The target is a bacterial iron-sulfur cluster repair di-iron protein.

Target sequence: MEKIEFKNKYVGAIVTDDFRTSTIFKNAGIDFCCGGRQTVSEACADHQINIAELEKQISELQKSPVSPSLDFKEWELPFLMDYIVNTHHKYVIKTLPDLVFYTRKIAEVHGDHHPELIDIAQKITEVATELEQHLKNEEEVLFPAIRSFLISKNEKDAKTIESEITRMFGEHDFAGGTLDEINHITEGYKLPDDACNTWHVAFKTLEQFEDDIHVHVHLENNILFPRALELSKK

Starting binder sequence: GPMTLDEIVDESLKAEDEYFKEKLGGKKLEDLSEEESKKLLKDFLEQYEKEHPIEPAILGPEYLKEQGYDSLYAARRAEKEAQ

Computed backbone of the complex, before any changes:
Amino acid sequence: MEKIEFKNKYVGAIVTDDFRTSTIFKNAGIDFCCGGRQTVSEACADHQINIAELEKQISELQKSPVSPSLDFKEWELPFLMDYIVNTHHKYVIKTLPDLVFYTRKIAEVHGDHHPELIDIAQKITEVATELEQHLKNEEEVLFPAIRSFLISKNEKDAKTIESEITRMFGEHDFAGGTLDEINHITEGYKLPDDACNTWHVAFKTLEQFEDDIHVHVHLENNILFPRALELSKK
Amino acid sequence: GPMTLDEIVDESLKAEDEYFKEKLGGKKLEDLSEEESKKLLKDFLEQYEKEHPIEPAILGPEYLKEQGYDSLYAARRAEKEAQ
């Protein structure tokens, strides 16, 4: 059995090699999507995590092979882009109006005694605005440029790919960072005893949305964007 | 006399609680999936709007802006202070 030292490897690279490790990093509170260029050693130090315990968990997963259905790094770019649109983009577009409505409603009803809900509603409104335009730019500008470049190698497409991706790393950082703040504000989506049913639904939806964004951004930041940028250099 | 905004909100919350209690039938809301939870809430809101067609409009942002308020929270506090 080959001994692997993880401490100097990037978190995002580990998740790219074996997507099942995303659950290990998530449970440790380690950002594997926007923070994917952080080493395991740095992430463990930042989160006060015992690196030996983390490495043990990864090693246990690696006793079994990765399923082809989770081996995203082996997928062709057009297929990966279609997967992202049909799973992650559709979920985001469907869910954002619900999140804006739920968070606004509970802030209006409960904000007097729970002022953090007002802040959460504002943050979700800002994320919704950013993500709606971001996804539109990906589907109408970036992804078509990548598809066209794969055929034509056109310099205009290469410039479009480079400029769009450069901006989109920052847009991902904003969305992910804001959701991390909401997770912190809510202490991991903890519901008080006086939470109404809309509040329960709001937090359940927020938690799932954050989880979906982490996978979505991982696929783009750690797989799609680097490969598209590598292509555009030619 | 006419209901205050707080009374309208409180009645809506009571109706929501009763609807969820009935439909859950002893199950806990936290045990439902995201999709199941959202559907249950959507079904309640649709039924509530049919049974109370005026109250949702009065609590809505368009009506509140016509009354000079940016939010239901602001309108509720102003109503309390006027009493």
């Amino acid at each position: 059995m080959e001994k692997i030292e993880f401490k100097n490897k990037y978190v995002g690279a580990i998740v790219t090699d074996d997507f099942r490790t995303s659950t290990i990093f998530k449970n440790a509170g380690i950002d594997f999507c926007c923070g994917g260029r952080q080493t395991v050693s740095e992430a463990c130090a930042d989160h006060q995590i015992n690196i030996a315990e983390l490495e043990k968990q990864i090693s246990e997963l690696q006793k079994s092979p990765v399923s082809p259905s989770l081996d995203f790094k082996e997928w062709e770019l057009p297929f990966l882009m279609d997967y992202i649109v049909n799973t992650h983009h559709k979920y985001v577009i469907k869910t954002l109006p619900d999140l804006v409505f739920y968070t606004r409603k509970i802030a209006e009803v409960h904000g007097d005694h729970h002022p953090e809900l007002i802040d959460i509603a504002q943050k979700i409104t800002e994320v919704a605005t950013e993500l709606e335009q971001h996804l539109k730019n990906e589907e109408e500008v970036l992804f078509p440029a990548i598809r066209s470049f794969l055929i034509s190698k056109n310099e205009k497409d290469a410039k479009t790919i480079e400029s769009e991706i450069t901006r989109m790393f920052g847009e991902h950082d904003f969305a992910g960072g804001t959701l991390d703040e909401i997770n912190h504000i809510t202490e991991g989506y903890k519901l008080p005893d006086d939470a109404c049913n809309t509040w329960h639904v709001a937090f359940k939806t927020l938690e799932q949305f954050e989880d979906d964004i982490h996978v979505h951004v991982h696929l783009e930041n750690n797989i799609l964007f680097p490969r598209a940028l590598e292509l555009s250099k030619k | 006399g006419p209901m205050t905004l707080d009374e309208i909100v409180d009645e809506s919350l009571k109706a929501e609680d009763e609807y969820f209690k009935e439909k859950l039938g002893g199950k806990k809301l936290e045990d439902l999936s995201e999709e199941e939870s959202k559907k249950l809430l959507k079904d309640f809101l649709e039924q509530y709007e049919k049974e109370h067609p005026i109250e949702p409009a009065i609590l809505g942002p368009e009506y509140l802006k016509e009354q000079g308020y940016d939010s239901l929270y602001a309108a509720r506090r102003a109503e309390k202070e006027a009493q």

All structures and binding changes here are computational predictions, not laboratory measurements.

The first step makes Asp17Ala and Glu30Ser in the binder. Asp17, in helix 1, grazes the target's Asn197, while loop residue Glu30 hydrogen-bonds through its backbone to the target's Lys204. Modeling suggests that the binder loses affinity. Ala17 keeps its marginal contact, but Ser30 lacks the hydrogen bond, perhaps because the loop settles differently. The starting design remains the baseline.

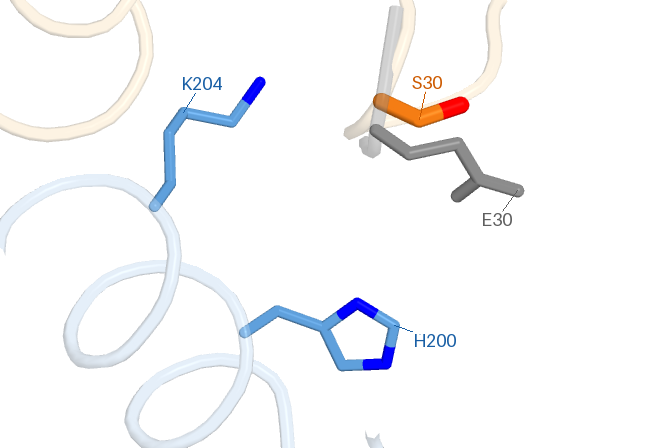
Glu30Ser beside the target's His200 and Lys204, with the old side chain gray, the new one orange and target residues blue. Only one of the repeated predictions is pictured each time, with dashes for its possible hydrogen bonds; the description keeps to bonds found in a majority of the models.

Next come Glu16Trp and Phe20Tyr in helix 1. Glu16 forms a salt bridge with the target's Lys105 and hydrogen-bonds to its Asn197 and Thr198; Phe20 rests against that same Asn197. The predicted direction for binding is sharply downward, and the variant cannot be placed reliably. Tryptophan is bulky and uncharged, so it probably cannot replace the carboxylate's network. The baseline stays.

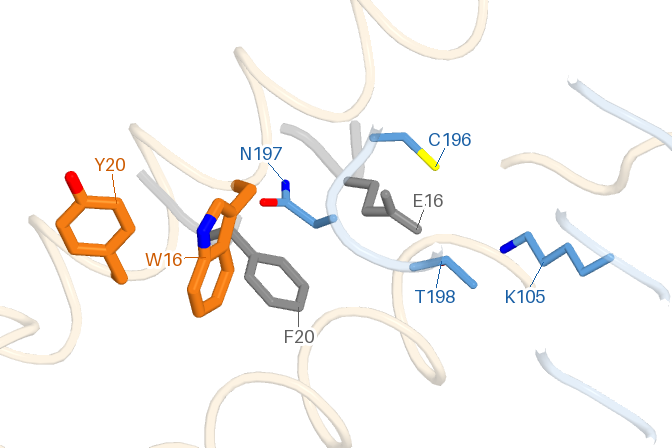
Glu16Trp and Phe20Tyr laid onto the earlier pose, with the target's Lys105, Asn197 and Thr198.

Step three combines Leu32Val, Glu34Leu and Leu45Glu. The backbone of loop residue Leu32 bonds to the target's Lys204. In helix 2, Glu34 hydrogen-bonds to the target's Tyr91 and touches its Thr205 and Gln208, while Leu45 meets its Phe101. The computed verdict is a probable improvement. Leu34 lies against the target's Lys204 and Gln208, and Glu45 adds a salt bridge to its Lys105 while keeping the Phe101 contact. These gains may outweigh the hydrogen bonds lost at binder positions 30, 32 and 34. All three substitutions enter the baseline.

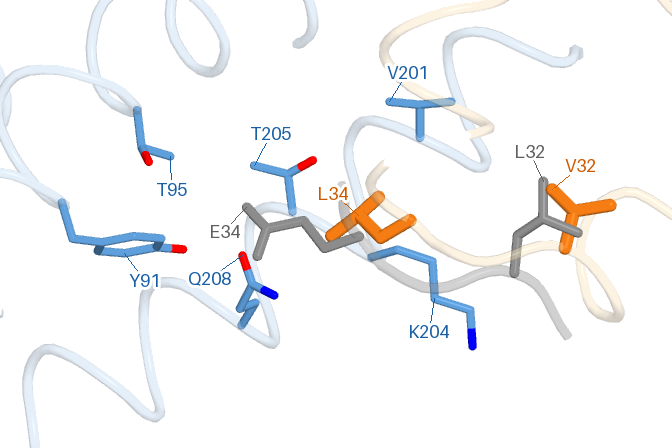
Glu34Leu and Leu32Val near the target's Tyr91, Lys204, Thr205 and Gln208.

Glu16Asn, Ser37Gln and Leu41Tyr follow. Glu16 holds its polar network; in helix 2, Ser37 skims the target's Val201, and Leu41 nestles among its Tyr102, Thr198 and Val201. Modeling suggests a large loss of affinity, with no dependable binding arrangement. Asparagine lacks glutamate's reach and charge, and tyrosine may crowd the space leucine filled. None is kept.

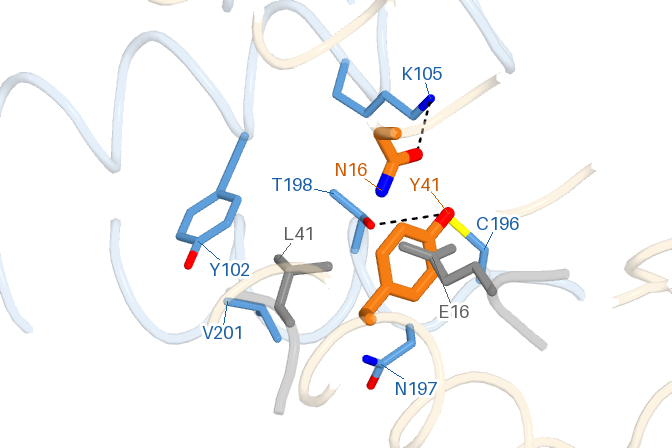
Leu41Tyr and Glu16Asn with the target's Tyr102, Lys105, Thr198 and Val201.

Step five pairs Glu16Trp with Val9Met and Arg76Ile. Alongside Glu16's network, Val9 in helix 1 touches the target's Val109, and Arg76 in helix 5 hydrogen-bonds to the backbone of its Glu108 and Val109. Predicted binding falls steeply, and the placement is uncertain. Isoleucine's side chain cannot donate hydrogen bonds, so two polar anchors are probably removed at once. The baseline holds.

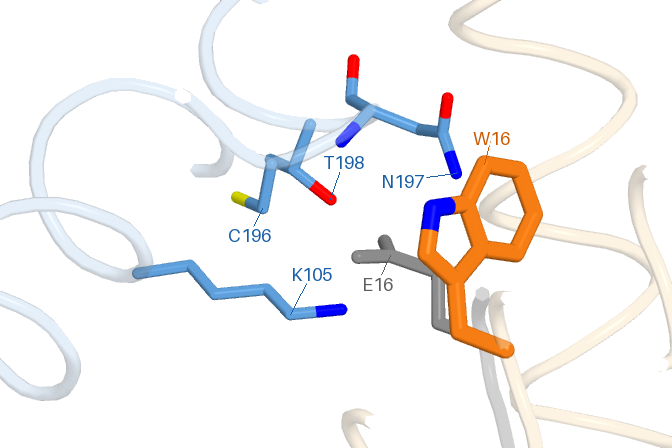
Glu16Trp laid onto the earlier pose, near the target's Lys105, Asn197 and Thr198.

The next substitutions are Ser37Glu, Arg76Trp and Arg77Gln. Ser37 and Arg77 only brush the target's Val201 and Asp112, respectively, while Arg76 grips its backbone. A large impairment is predicted. Glu37 gains a hydrogen bond to the target's His200 and a salt bridge to its Lys204. However, Trp76 trades the backbone bonds for contact with the target's Ile118, Gln77 disengages, and the binder's Lys38 loses the target's Asp98 and Tyr102. The gains apparently cannot cover these losses, and the variant is dropped.

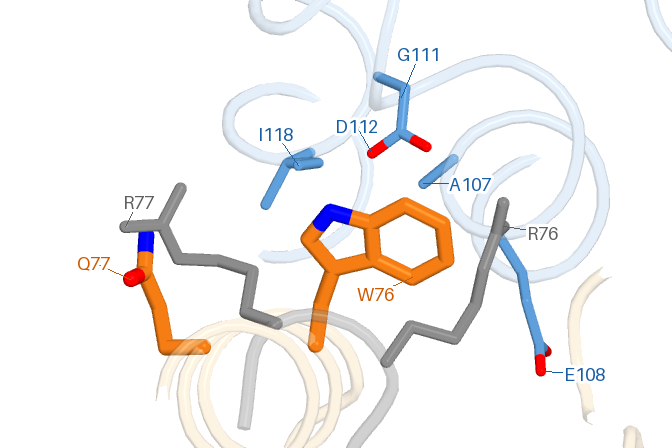
Arg76Trp and Arg77Gln near the target's Glu108, Asp112 and Ile118, with the old binder laid onto the new pose.

Step seven makes Asp10Glu, Lys27Arg and Glu45Leu. Asp10 in helix 1 and Lys27 in the loop have no lasting target contact; Glu45 meets the target's Phe101 and Lys105. Modeling suggests that the binder retains about the same affinity. Glu10 and Arg27 stay uninvolved, while Leu45 keeps the ring contact without the salt bridge. That bridge therefore seems dispensable and may not explain step three. The baseline keeps Glu45.

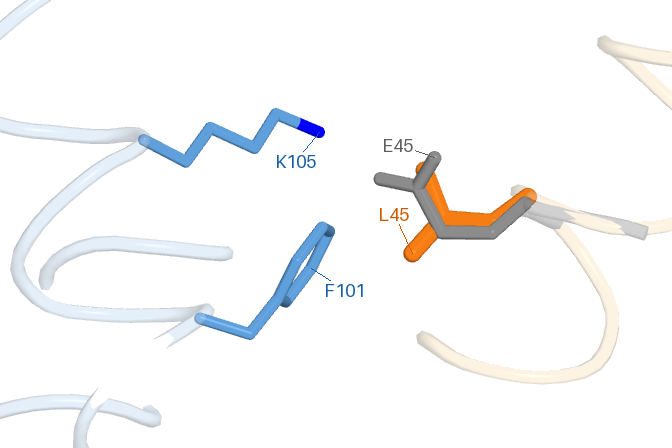
Glu45Leu beside the target's Phe101 and Lys105.

Then come Leu29Glu, Leu72Ala and Arg76Gly. Loop residue Leu29 lies against the target's Asn197 and His200; in helix 5, Leu72 leans on its Glu108, where Arg76 also bonds. The predicted direction is strongly downward. Glu29 keeps its neighbors, but the binder shifts, Ala72 and Gly76 lose their partners, and its Tyr73 leaves the target's Gly111, Asp112 and Ile118. Trimming both side chains probably unmoors helix 5. Nothing carries forward.

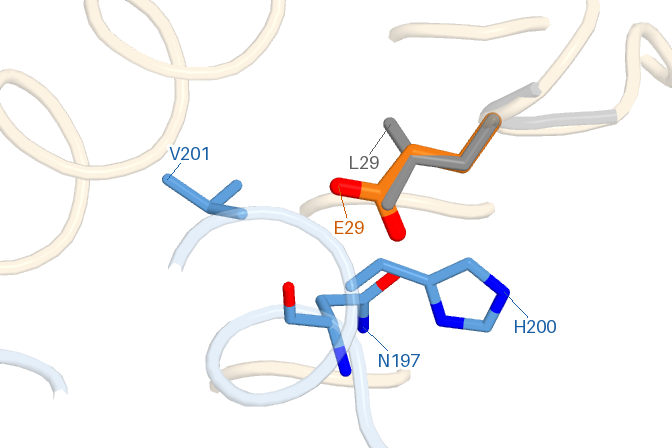
Leu29Glu with the target's Asn197, His200 and Val201.

Step nine introduces Pro56Ala and Lys80Arg. Pro56, in helix 3, makes no steady target contact, and Lys80, in helix 5, forms a salt bridge with the target's Asp112. The modeled result is a probable improvement. Ala56 remains uninvolved, Arg80 keeps the bridge, and the binder's Leu13 gains contact with the target's His110. Arginine's broad guanidinium group may suit the carboxylate better, or alanine may act through the fold; the contacts do not settle it. Both join the baseline.

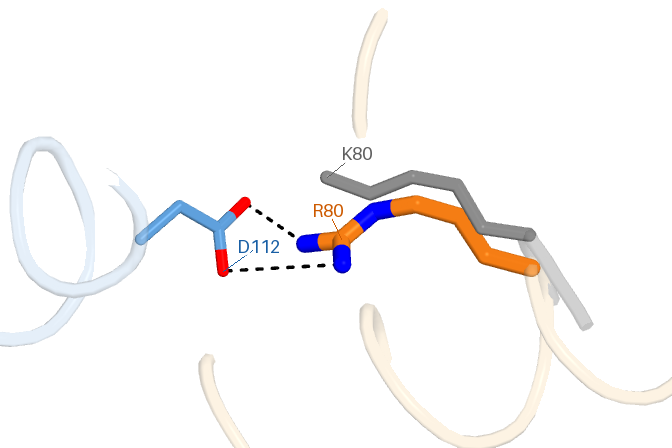
Lys80Arg beside the target's Asp112.

Phe20Tyr and Arg80Asn alter the residues facing the target's Asn197 and Asp112, respectively. Modeling suggests that the binder loses much of its affinity. Tyr20 keeps its contact, but short, neutral Asn80 disengages. The binder's Arg77 takes over the bridge to Asp112, yet its Leu13 loses the target's His110 and its Lys38 loses the target's Asp98. Position 80 is the likelier cause, though it is not isolated. The baseline stands.

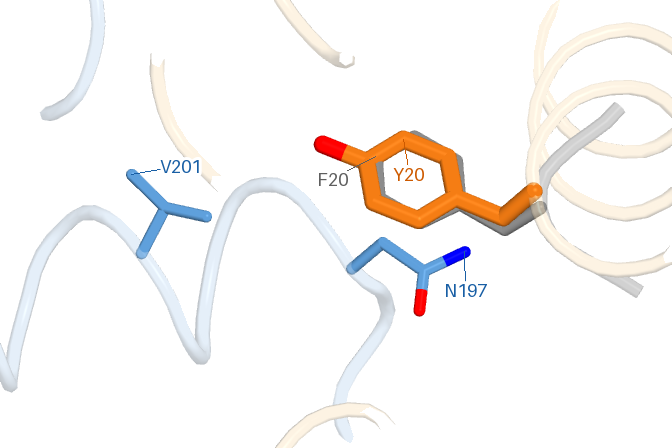
Phe20Tyr near the target's Asn197 and Val201.

Step eleven makes Leu72Ala, Arg76His and Arg77Glu in helix 5. Leu72 touches the target's Glu108, Arg76 bonds to its backbone, and Arg77 grazes its Asp112. Predicted binding goes down. The binder shifts, Ala72 ends up just reaching the target's Glu132, and His76 and Glu77 find no steady partners. The binder's Tyr73 again loses its contacts. Histidine probably lacks the reach needed, and added negative charge may suit this acidic patch poorly. The variant is discarded.

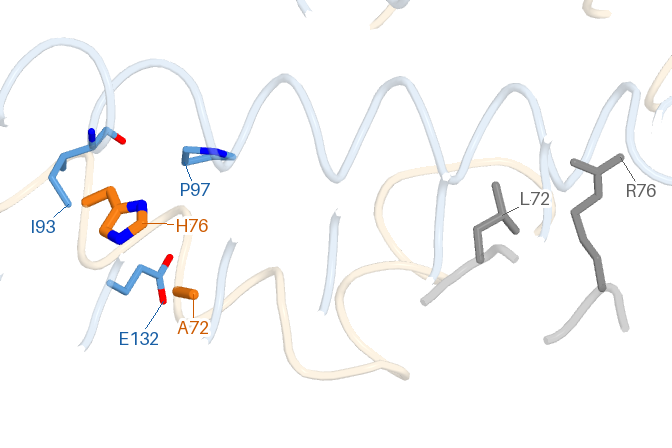
Arg76His and Leu72Ala with the target's Ile93, Pro97 and Glu132, the old binder laid onto the new pose.

Glu16Thr, Leu34Ser and Leu72Arg come next. Glu16 bridges to the target's Lys105, Leu34 covers its Lys204 and Gln208, and Leu72 meets its Glu108. The prediction is a severe impairment, without a trustworthy pose. Threonine cannot form the salt bridge and serine offers little nonpolar surface, so several supports may fail together. The baseline is unchanged.

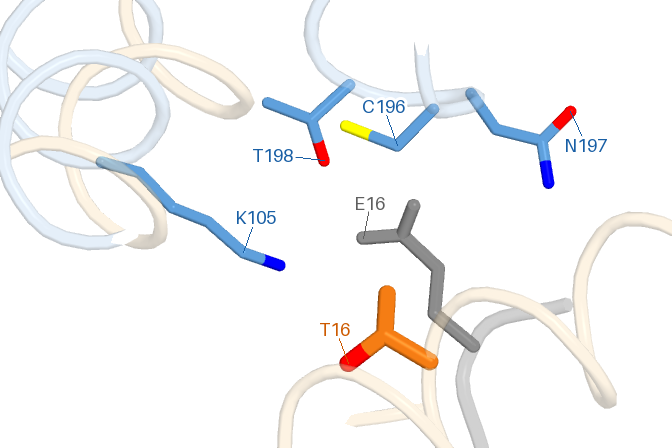
Glu16Thr laid onto the earlier pose, with the target's Lys105, Asn197 and Thr198.

Step thirteen tries Val9Leu, Glu16Leu and Ser37Ala. Val9 touches the target's Val109, Glu16 ties together its Lys105, Asn197 and Thr198, and Ser37 skims its Val201. Modeling suggests a large drop in affinity. Leu9 and Ala37 keep comparable contacts, but Leu16 only brushes Asn197 and Thr198. The binder's Glu45 also loses its bridge, and its Leu13 loses the target's His110 and Cys196. This points toward the missing carboxylate at position 16, and none is adopted.

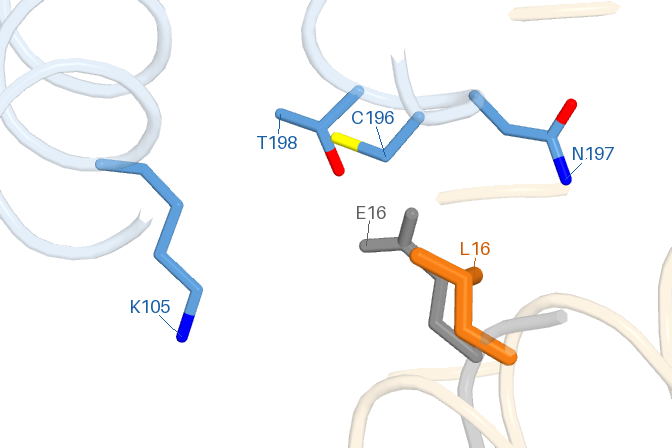
Glu16Leu near the target's Lys105, Asn197 and Thr198.

Asp17Pro, Glu45Gln and Leu72Tyr change a glancing contact with the target's Asn197, contacts with its Phe101 and Lys105, and a contact with its Glu108, respectively. Predicted binding drops sharply, with no reliable placement. Since step seven tolerated a neutral residue at position 45, proline disrupting helix 1 or tyrosine crowding helix 5 is more plausible. The baseline remains.

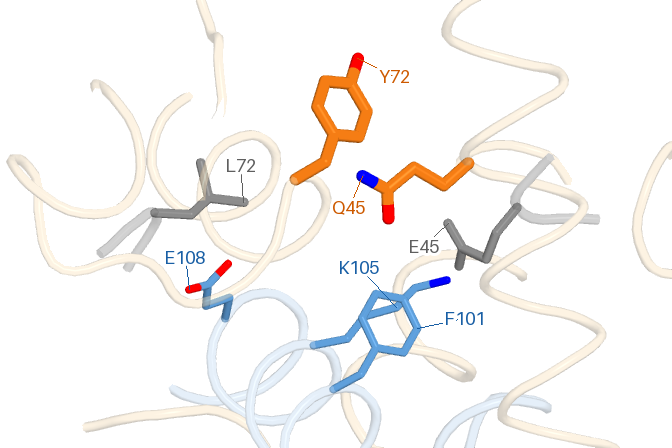
Glu45Gln and Leu72Tyr laid onto the earlier pose, with the target's Phe101, Lys105 and Glu108.

Step fifteen combines Leu29Gln, Phe44Tyr and Arg80Tyr. Leu29 touches the target's Asn197 and His200, Phe44 in helix 2 grazes its Lys105, and Arg80 pairs with its Asp112. A large impairment is expected. Gln29 adds hydrogen bonds to Asn197, Tyr44 disengages, and Tyr80 lies against the target's Pro115 and Ile118. The salt bridges from binder positions 16, 38 and 80 all vanish, which probably outweighs the new contacts. The variant is set aside.

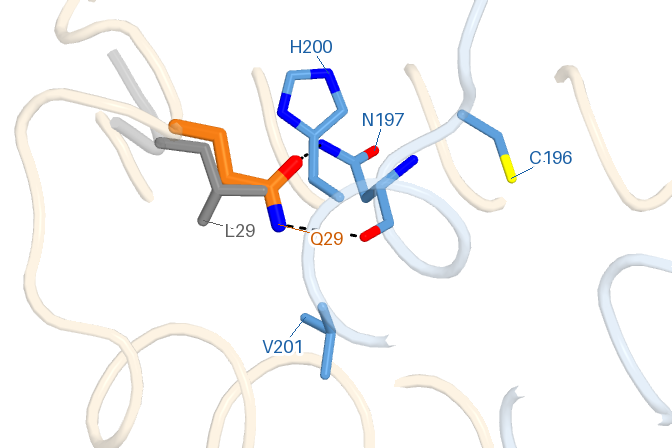
Leu29Gln with the target's Asn197, His200 and Val201.

Phe20Leu, Leu41Ile and Arg76Ala replace the ring against the target's Asn197, the leucine among its Tyr102, Thr198 and Val201, and the arginine bonded to its backbone. Modeling suggests that the binder loses substantial affinity, and its position is unresolved. Alanine cannot supply arginine's bonds, and the altered hydrophobic shapes may fit less well. The baseline is retained.

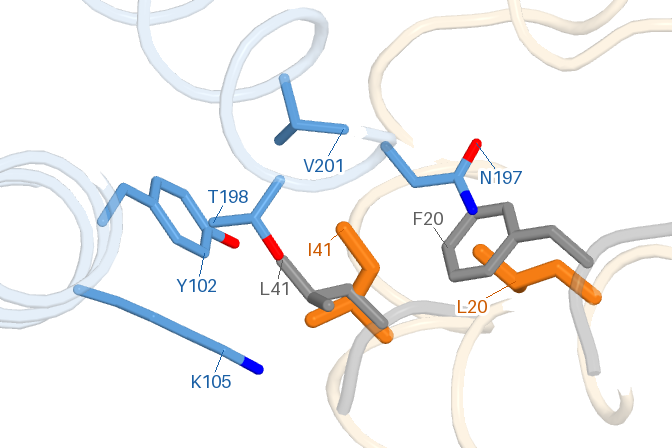
Leu41Ile and Phe20Leu near the target's Tyr102, Asn197, Thr198 and Val201.

The best design by prediction comes from step nine. It carries Leu32Val, Glu34Leu, Leu45Glu, Pro56Ala and Lys80Arg, and its interface is modeled with confidence.

Final binder sequence: GPMTLDEIVDESLKAEDEYFKEKLGGKKLEDVSLEESKKLLKDFEEQYEKEHPIEAAILGPEYLKEQGYDSLYAARRAEREAQ

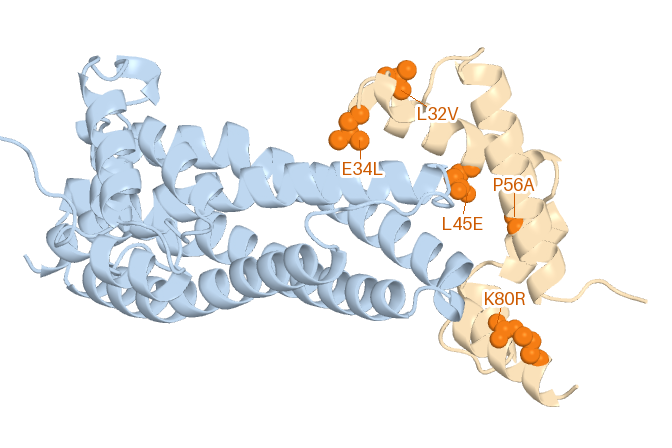
The final complex, with the target pale blue, the binder pale orange and side chains that differ from the start as orange spheres.

The predictions favor a binder with long, charged anchors: glutamate at position 16 for the target's Lys105, Asn197 and Thr198, arginine at 76 for the backbone of its Glu108 and Val109, and a positive residue at 80, possibly best as arginine, for its Asp112. Every variant replacing Glu16 or Arg76 fares worse, although always alongside other substitutions. The binder's Lys38 adds a bridge to the target's Asp98.

Around these anchors, the predictions favor keeping the binder's hydrophobic contacts: Val9 and Leu13 at the target's Val109, Phe20 and Leu29 at its Asn197, Leu34 at its Lys204 and Gln208, Leu41 at its Tyr102 and Val201, and Leu72 and Tyr73 along its Glu108 to Asp112 stretch. Binder position 45 appears to accept leucine or glutamate against the target's Phe101. The models argue against shortening or neutralizing the anchors, trimming helix 5's contact residues, placing proline within helix 1, or adding contacts at the expense of the central polar bonds.